Side-chain swaps in a minibinder against capsid protein VP2

The target was capsid protein VP2 from a Desulfurococcaceae archaeon.

Target sequence: MSSWIREAIKRPGALTTWFKRNRKKLKRLLGYDPFTRKGDIRDKAVRDLIKLYKAGKIRLSKTILRRLYLARTLQRLRRRH

Starting binder: QSPADEFIELLEAVEENENDPKVFKRVVSEVKRLIKELKREAAADGGDSSEESEEIIADLELILQFLEDLQ

Folding the sequences together gives this model.
């Protein structure tokens, strides 16, 4: 029934779900809450996790890593204005 | 080189060259090529494509749509 297109359009972000499930660990790793008061993922949290991964300080699944890079790219492109 | 690695390289190229429309256009073409190749490989495997490949295709199509909206 469900197609991958339907899932990509309608489902909550898989990255947001991962952040919610791991919020306490991510607070410890980052030194701050990865969520804003409005409940959005902080742009800084995405950038810092990529930095930690590139420095070899954390391990991330390929799926999560791809979604972090995608999120960072979209954040940068949106800021062009 | 794996499709996930190629995806990340394409995103980094977009970010590093966002001011250069020639590079931007080339990256759009490369994203389209990668999507096409992944779909062809999934079809050739008789539908036994991995969940990872399907997720990569979905992510690439999302970024492709966003990039095309910027042009």
């Amino acid at each position: 029934m469900s197609s991958w297109i339907r899932e990509a359009i309608k489902r909550p972000g898989a990255l947001t779900t991962w952040f919610k499930r791991n919020r306490k660990k991510l607070k410890r790793l980052l030194g701050y809450d990865p969520f804003t008061r409005k409940g959005d993922i902080r742009d800084k949290a995405v950038r810092d996790l990529i930095k930690l991964y590139k420095a070899g300080k954390i391990r991330l699944s390929k799926t999560i890593l791809r979604r972090l890079y995608l999120a960072r790219t979209l954040q940068r492109l949106r800021r062009r204005h | 080189q794996s499709p996930a690695d190629e995806f990340i390289e394409l995103l980094e190229a977009v970010e590093e060259n966002e001011n250069d429309p020639k590079v931007f256009k080339r990256v759009v073409s490369e994203v389209k090529r990668l999507i096409k190749e992944l779909k062809r490989e999934a079809a050739a495997d008789g539908g036994d494509s991995s969940e990872e490949s399907e997720e990569i295709i979905a992510d690439l199509e999302l970024i492709l749509q966003f990039l095309e909206d910027l042009q």

Every structure here was modelled, and every gain, loss or tie in binding was computed rather than measured.

1. Predicted engagement of the target by the I8K/E55D/F66M mutant waned. In the starting binder, Ile8 lay against target Leu65 and Tyr69, Glu55 formed a salt bridge with target Arg66, and Phe66 covered target Leu74, Leu77 and Arg78. The mutant could not be placed reliably on the target. A lysine on a hydrophobic patch or a shortened acid could have been responsible, but the swaps were not separated. The starting binder remained the template.

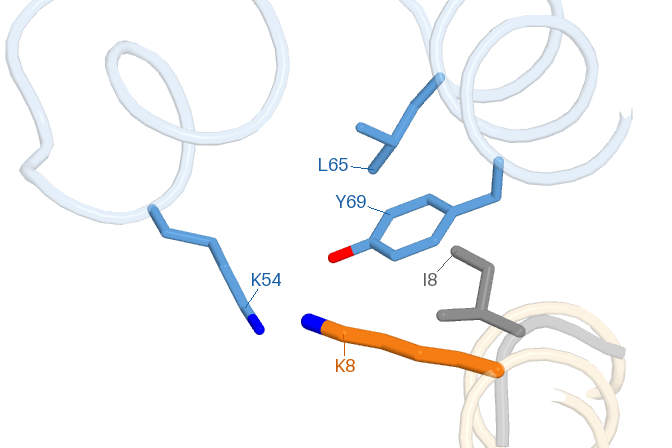
I8K overlaid on the earlier pose near target Lys54, Leu65 and Tyr69, with the old side chain gray, the new one orange and target residues blue. Each close-up shows one of several predicted models, with close polar atoms joined by dashes; the discussion ignores those that don't recur across predictions.

2. Applied to the template, E18V/E52T/F66A was predicted to favor binding. In the binder's loop, Glu18 had rested on target Arg80, while Val18 also reached target Leu77, a plausible partner for a nonpolar side chain. Thr52, like Glu52, only grazed the target, and Ala66 gave up most of the packing of Phe66. Binder Ile8 and Glu55 gained packing on target Arg66, and binder Asn19 on target Arg80, while binder Asp59 lost its salt bridge to target Arg67. No swap could be credited alone, and all three entered the new template.

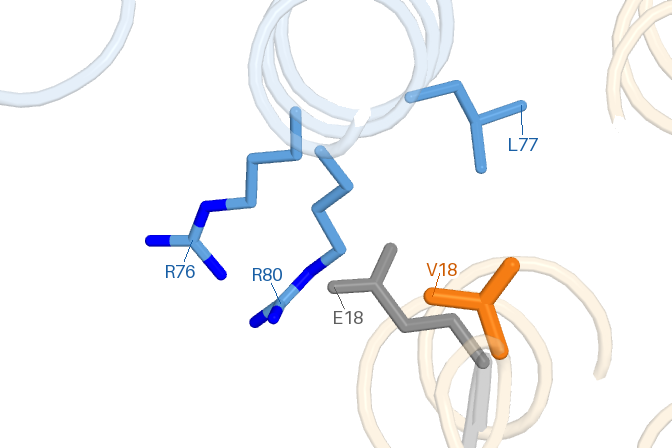
E18V with target Arg76, Leu77 and Arg80.

3. The computed binding outlook for E55L was strongly negative. Glu55, in the binder's third helix, had packed against target Arg66 and paired with the charges of both Arg66 and Arg67. With leucine there, no dependable pose emerged. Leucine offered a nonpolar surface but no carboxylate, which suggested that these arginines needed a countercharge. The swap was dropped.

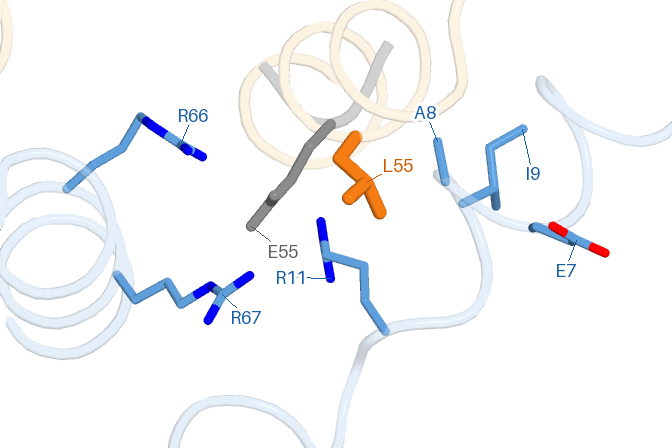
E55L overlaid on the earlier pose, with target Glu7, Ala8, Ile9, Arg11, Arg66 and Arg67.

4. Modelled engagement by the A4G/D5E/E12K mutant weakened. All three sites lay in the binder's first helix: Ala4 brushed target Lys62 and Arg66, Asp5 paired with Lys62, and Glu12 bridged to target Lys54 while packing against and hydrogen-bonding to target Tyr69. The mutant's placement was too uncertain to give new contacts. Reversing the charge beside Lys54 was a reasonable suspect, though glycine could also have loosened the helix. The template stood.

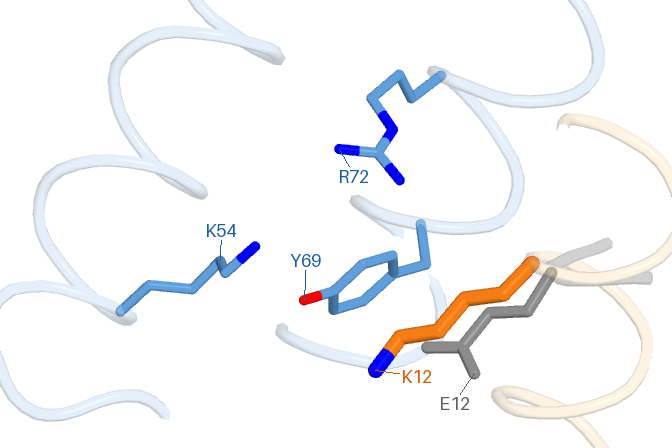
E12K with target Lys54, Tyr69 and Arg72.

5. On the template, E15Q was predicted to disfavor binding heavily. Binder Glu15, in the first helix, had formed salt bridges with target Arg72 and Arg76, hydrogen-bonded to the side chain and backbone of target Thr73, and packed against Thr73 and Arg76. The mutant found no trustworthy pose. Since glutamine kept nearly the same size and could still hydrogen-bond, the missing negative charge was the likeliest cause. Glu15 was retained.

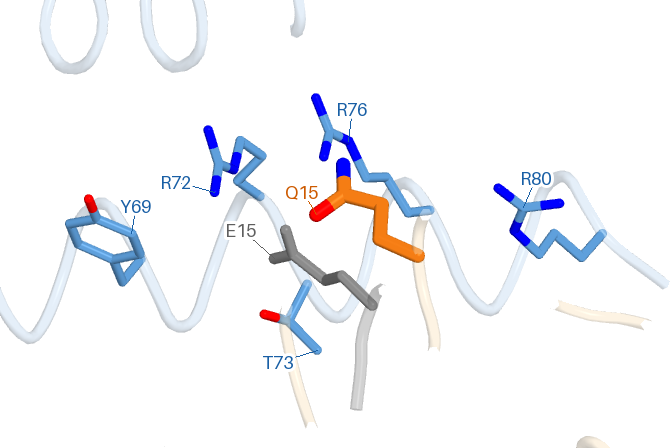
E15Q overlaid on the earlier pose, with target Tyr69, Arg72, Thr73, Arg76 and Arg80.

6. For E15R, the predicted binding outlook was very poor. The swap put a long, positive side chain where the binder's glutamate had joined target Arg72 and Arg76, and the complex could not be modelled with confidence. Repulsion among the arginines may have compounded the loss of the salt bridges. The template was unchanged.

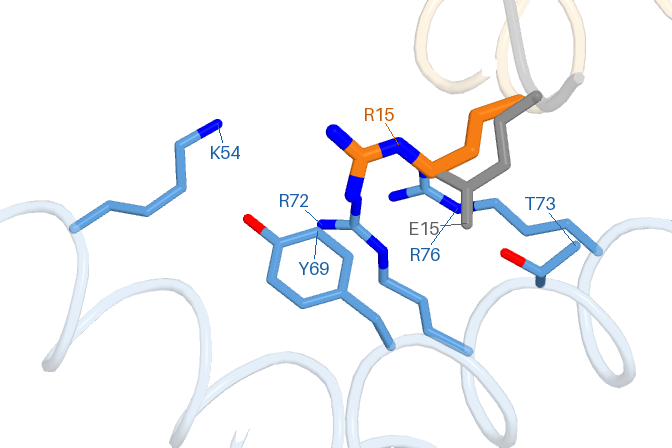
E15R overlaid on the earlier pose, with target Lys54, Tyr69, Arg72, Thr73 and Arg76.

7. Engagement by the E15K mutant fell sharply in the prediction, again without a reliable pose. Lysine was slimmer than arginine, yet it too could neither pair with target Arg72 and Arg76 nor accept hydrogen bonds from target Thr73. This pointed to charge more than shape as the difficulty, and the swap was discarded.

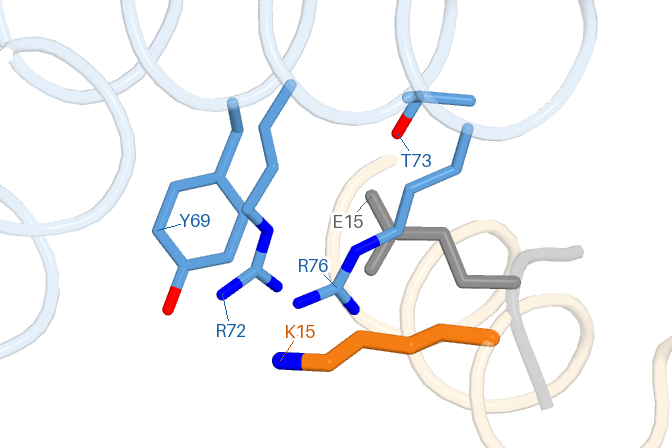
E15K overlaid on the earlier pose, with target Tyr69, Arg72, Thr73 and Arg76.

8. Applied to the template, V18F was predicted to favor binding strongly. Binder Val18 had touched target Leu77 and Arg80, whereas Phe18 lay against Leu77 and Arg76. The broad ring probably covered the leucine and the nonpolar stem of the arginine better than valine could. The gain came even though binder Asn19 stopped packing against target Arg80, as did binder Glu55 against target Arg66. This mutant became the template.

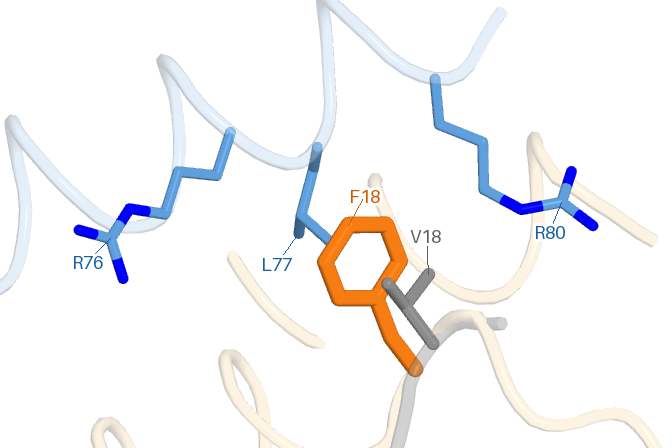
V18F with target Arg76, Leu77 and Arg80.

9. The computed outlook for L62V was about neutral. Leu62, in the binder's third helix, had leaned on target Trp4, and the shorter Val62 met target Leu74 instead. One hydrophobic contact seemed to compensate for the other. With no clear advantage to valine, the template kept Leu62.

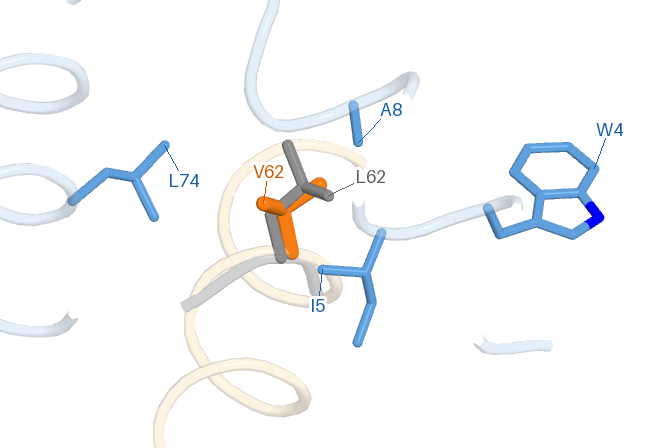
L62V with target Trp4, Ile5, Ala8 and Leu74.

10. Predicted engagement by the L70S mutant declined. Binder Leu70, at the end of the third helix, had packed against target Arg80, while Ser70 made only glancing contact with target His81. The small polar side chain presumably left uncovered the surface that leucine had buried. The swap was not kept.

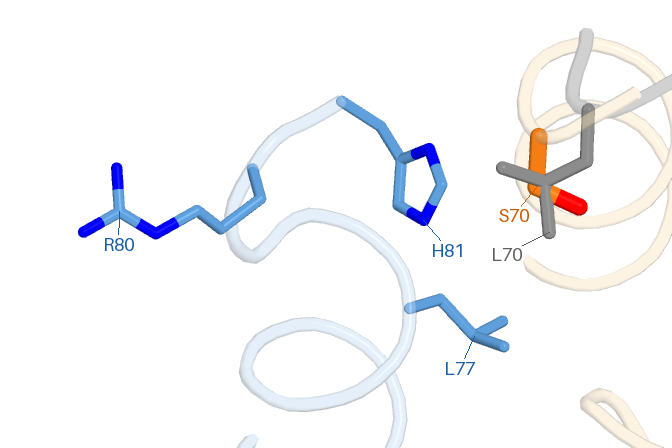
L70S with target Leu77, Arg80 and His81.

11. On the template, N19D was predicted to be roughly binding-neutral. In the binder's loop, Asn19 and Asp19 alike only skimmed target Arg80. The added charge formed no salt bridge, suggesting that an acid merely near an arginine was worth little. Asn19 stayed.

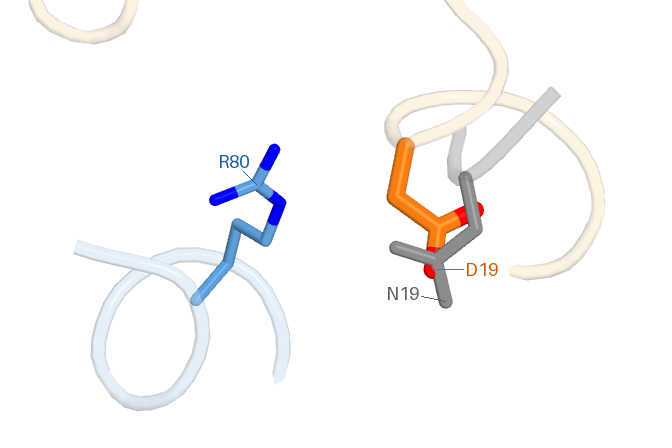
N19D with target Arg80.

12. The modelled binding outlook for N19D/D20N/L70S was markedly negative. Binder Asp19 lost the faint contact with target Arg80, position 20 had no lasting target contact either way, and Ser70 replaced leucine's packing on Arg80 with a hydrogen bond. Binder Glu15 lost its hydrogen bonds to target Thr73 and now only packed against target Arg72, whose salt bridge passed to binder Glu12. The drop exceeded that of L70S alone, and N19D alone had been neutral, so D20N or the combination may have disturbed the Glu15 network. None of the swaps was adopted.

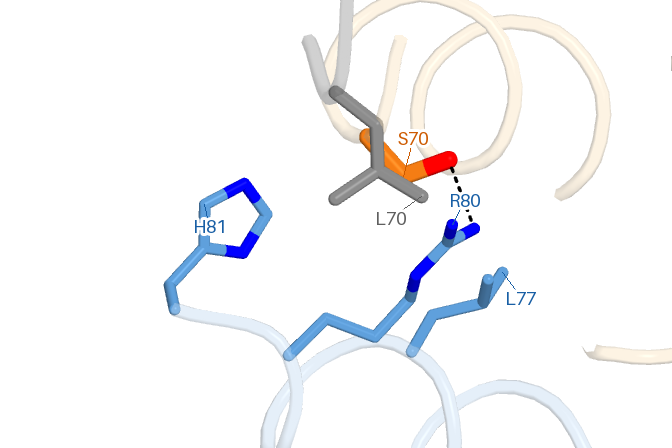
L70S in the triple mutant, with target Leu77, Arg80 and His81.

13. Computed engagement by the E15A mutant dropped steeply. Alanine removed the binder's links to target Arg72, Thr73 and Arg76, and no convincing pose remained. Because it added neither bulk nor positive charge, loss of the glutamate appeared sufficient, in agreement with the glutamine, arginine and lysine mutants. The template kept Glu15.

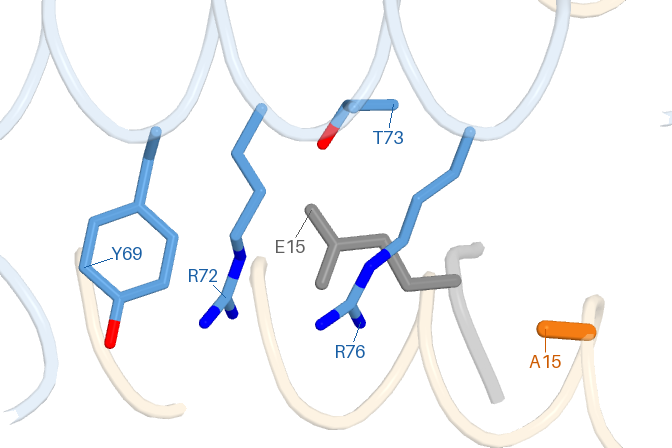
E15A overlaid on the earlier pose, with target Tyr69, Arg72, Thr73 and Arg76.

14. Applied to the template, E16N/F24M/D69A was predicted to disfavor binding greatly. Binder positions 16 and 24 made no consistent target contact before or after, and Ala69 lost the slight touch of Asp69 on target Ser2 and Trp4. Elsewhere, binder Phe18 left target Arg76 and binder Ile63 left target Thr73 and Leu74, while binder Leu70 picked up target His81. Contacts at the swapped sites did not explain so large a loss, though altered packing within the binder might have. The mutant was set aside.

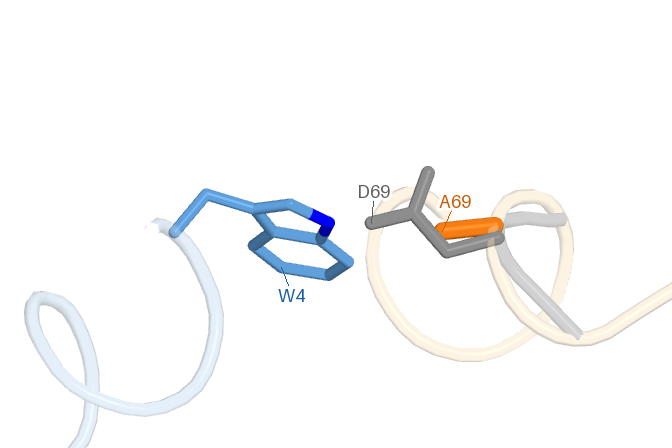
D69A near target Trp4, with the old binder overlaid on the new pose.

15. For D5E/F7W/E61I, the predicted binding outlook was highly unfavorable. Binder Asp5 had paired with target Lys62, binder Phe7 had sat against target Arg66 and Leu70, and binder Glu61 had made no regular target contact. The mutant's pose was unresolved. Tryptophan may have crowded the site, but its effect could not be separated from those of the other swaps. The template was retained.

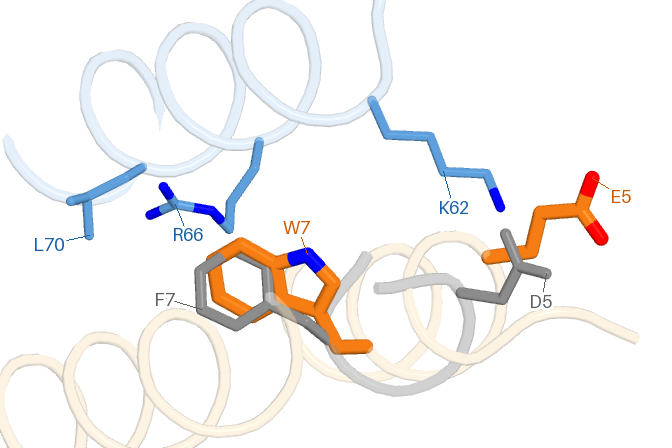
F7W and D5E with target Lys62, Arg66 and Leu70.

16. Predicted engagement by the E12D mutant diminished greatly. Binder Asp12 kept the glutamate's interactions with target Lys54 and Tyr69 and added a salt bridge to target Arg72. However, the pose shifted: binder Glu15 lost its bridge to Arg72 and its hydrogen bond to the backbone of target Thr73, and binder Ala4 came off target Lys62. The shorter acid apparently kept its partners at the expense of the surrounding fit. Glu12 stayed in the template.

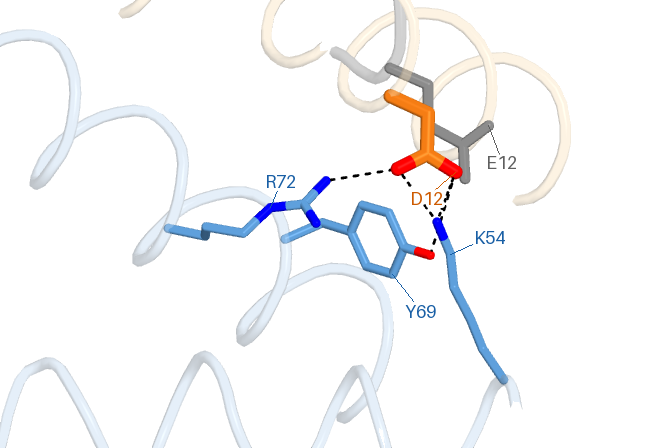
E12D with target Lys54, Tyr69 and Arg72.

17. On the template, D5Q/F7I/E61S was predicted to disfavor binding severely. The swaps removed the binder charge facing target Lys62 and the ring lying on target Arg66 and Leu70, and changed a site without persistent target contact. No credible pose was obtained. The same positions had changed in mutant 15, so at least one probably mattered, but which one was undetermined. The mutant was not carried forward.

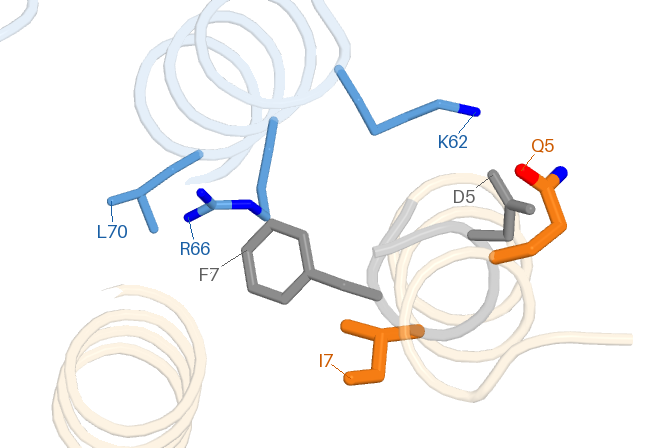
F7I and D5Q overlaid on the earlier pose, with target Lys62, Arg66 and Leu70.

18. The computed binding outlook for L70E was negative. Binder Glu70 exchanged leucine's packing on target Arg80 for a salt bridge and, along with binder Phe24, gained contact with target Leu77. As in mutant 12, binder Glu15 lost its hydrogen bonds to target Thr73 and merely packed against target Arg72, which paired with binder Glu12 instead. The new bridge seemed a poor trade for that network. Like serine, glutamate was polar and fared worse than leucine, which was kept.

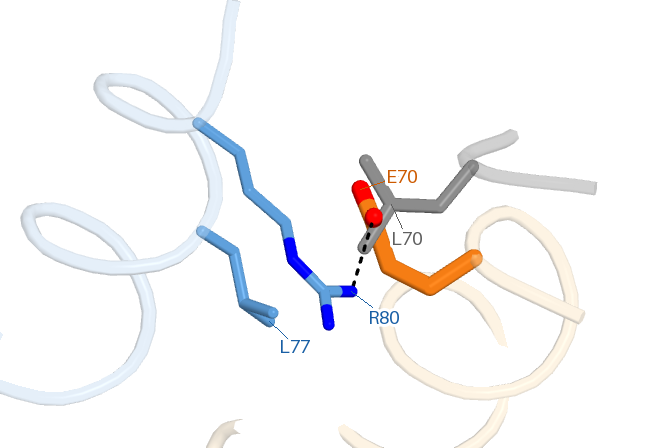
L70E with target Leu77 and Arg80.

The best design was mutant 8, which differed from the start by E18F, E52T and F66A. It had a confidently modelled interface and was predicted to bind far better than the starting binder.

Final binder: QSPADEFIELLEAVEENFNDPKVFKRVVSEVKRLIKELKREAAADGGDSSETSEEIIADLELILQALEDLQ

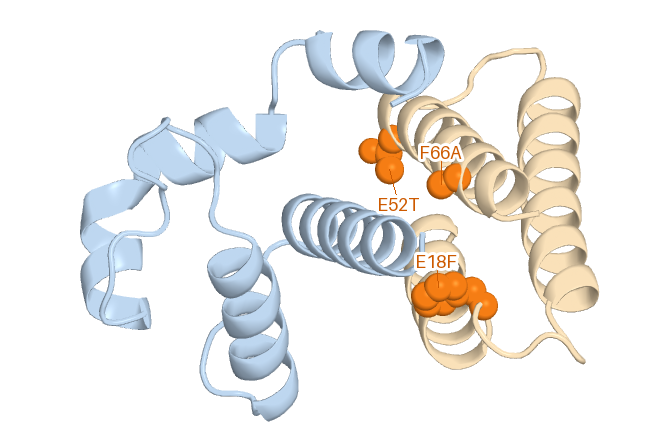
The whole final complex, with the target pale blue, the binder pale orange and side chains that differ from the start as orange spheres.

The predictions favored a binder that covered the target's hydrophobic helical face and placed acids precisely against the basic residues around it. The best-supported needs were Glu15 for target Arg72, Thr73 and Arg76, Glu55 for target Arg66 and Arg67, and a full-length glutamate at binder position 12 for target Lys54 and Tyr69. Binder Asp5 and Asp59 also paired with target Lys62 and Arg66, respectively, although neither was tested alone.

For packing, the predictions favored an aromatic ring at binder position 18 over target Arg76 and Leu77, and leucine at binder position 70 against target Arg80. Binder Phe7, Ile8, Leu11 and Ile63 lined the patch formed by target Leu65, Tyr69, Leu70, Thr73 and Leu74, but their individual worth was not established. Binder position 62 accepted leucine or valine, position 19 accepted asparagine or aspartate, and a small residue sufficed at position 66 in the final design.

The predictions argued against removing the charge of binder Glu15 or Glu55, shortening Glu12, or putting serine or glutamate at binder position 70. Extra salt bridges were not favored when they came at the cost of the Glu15 network.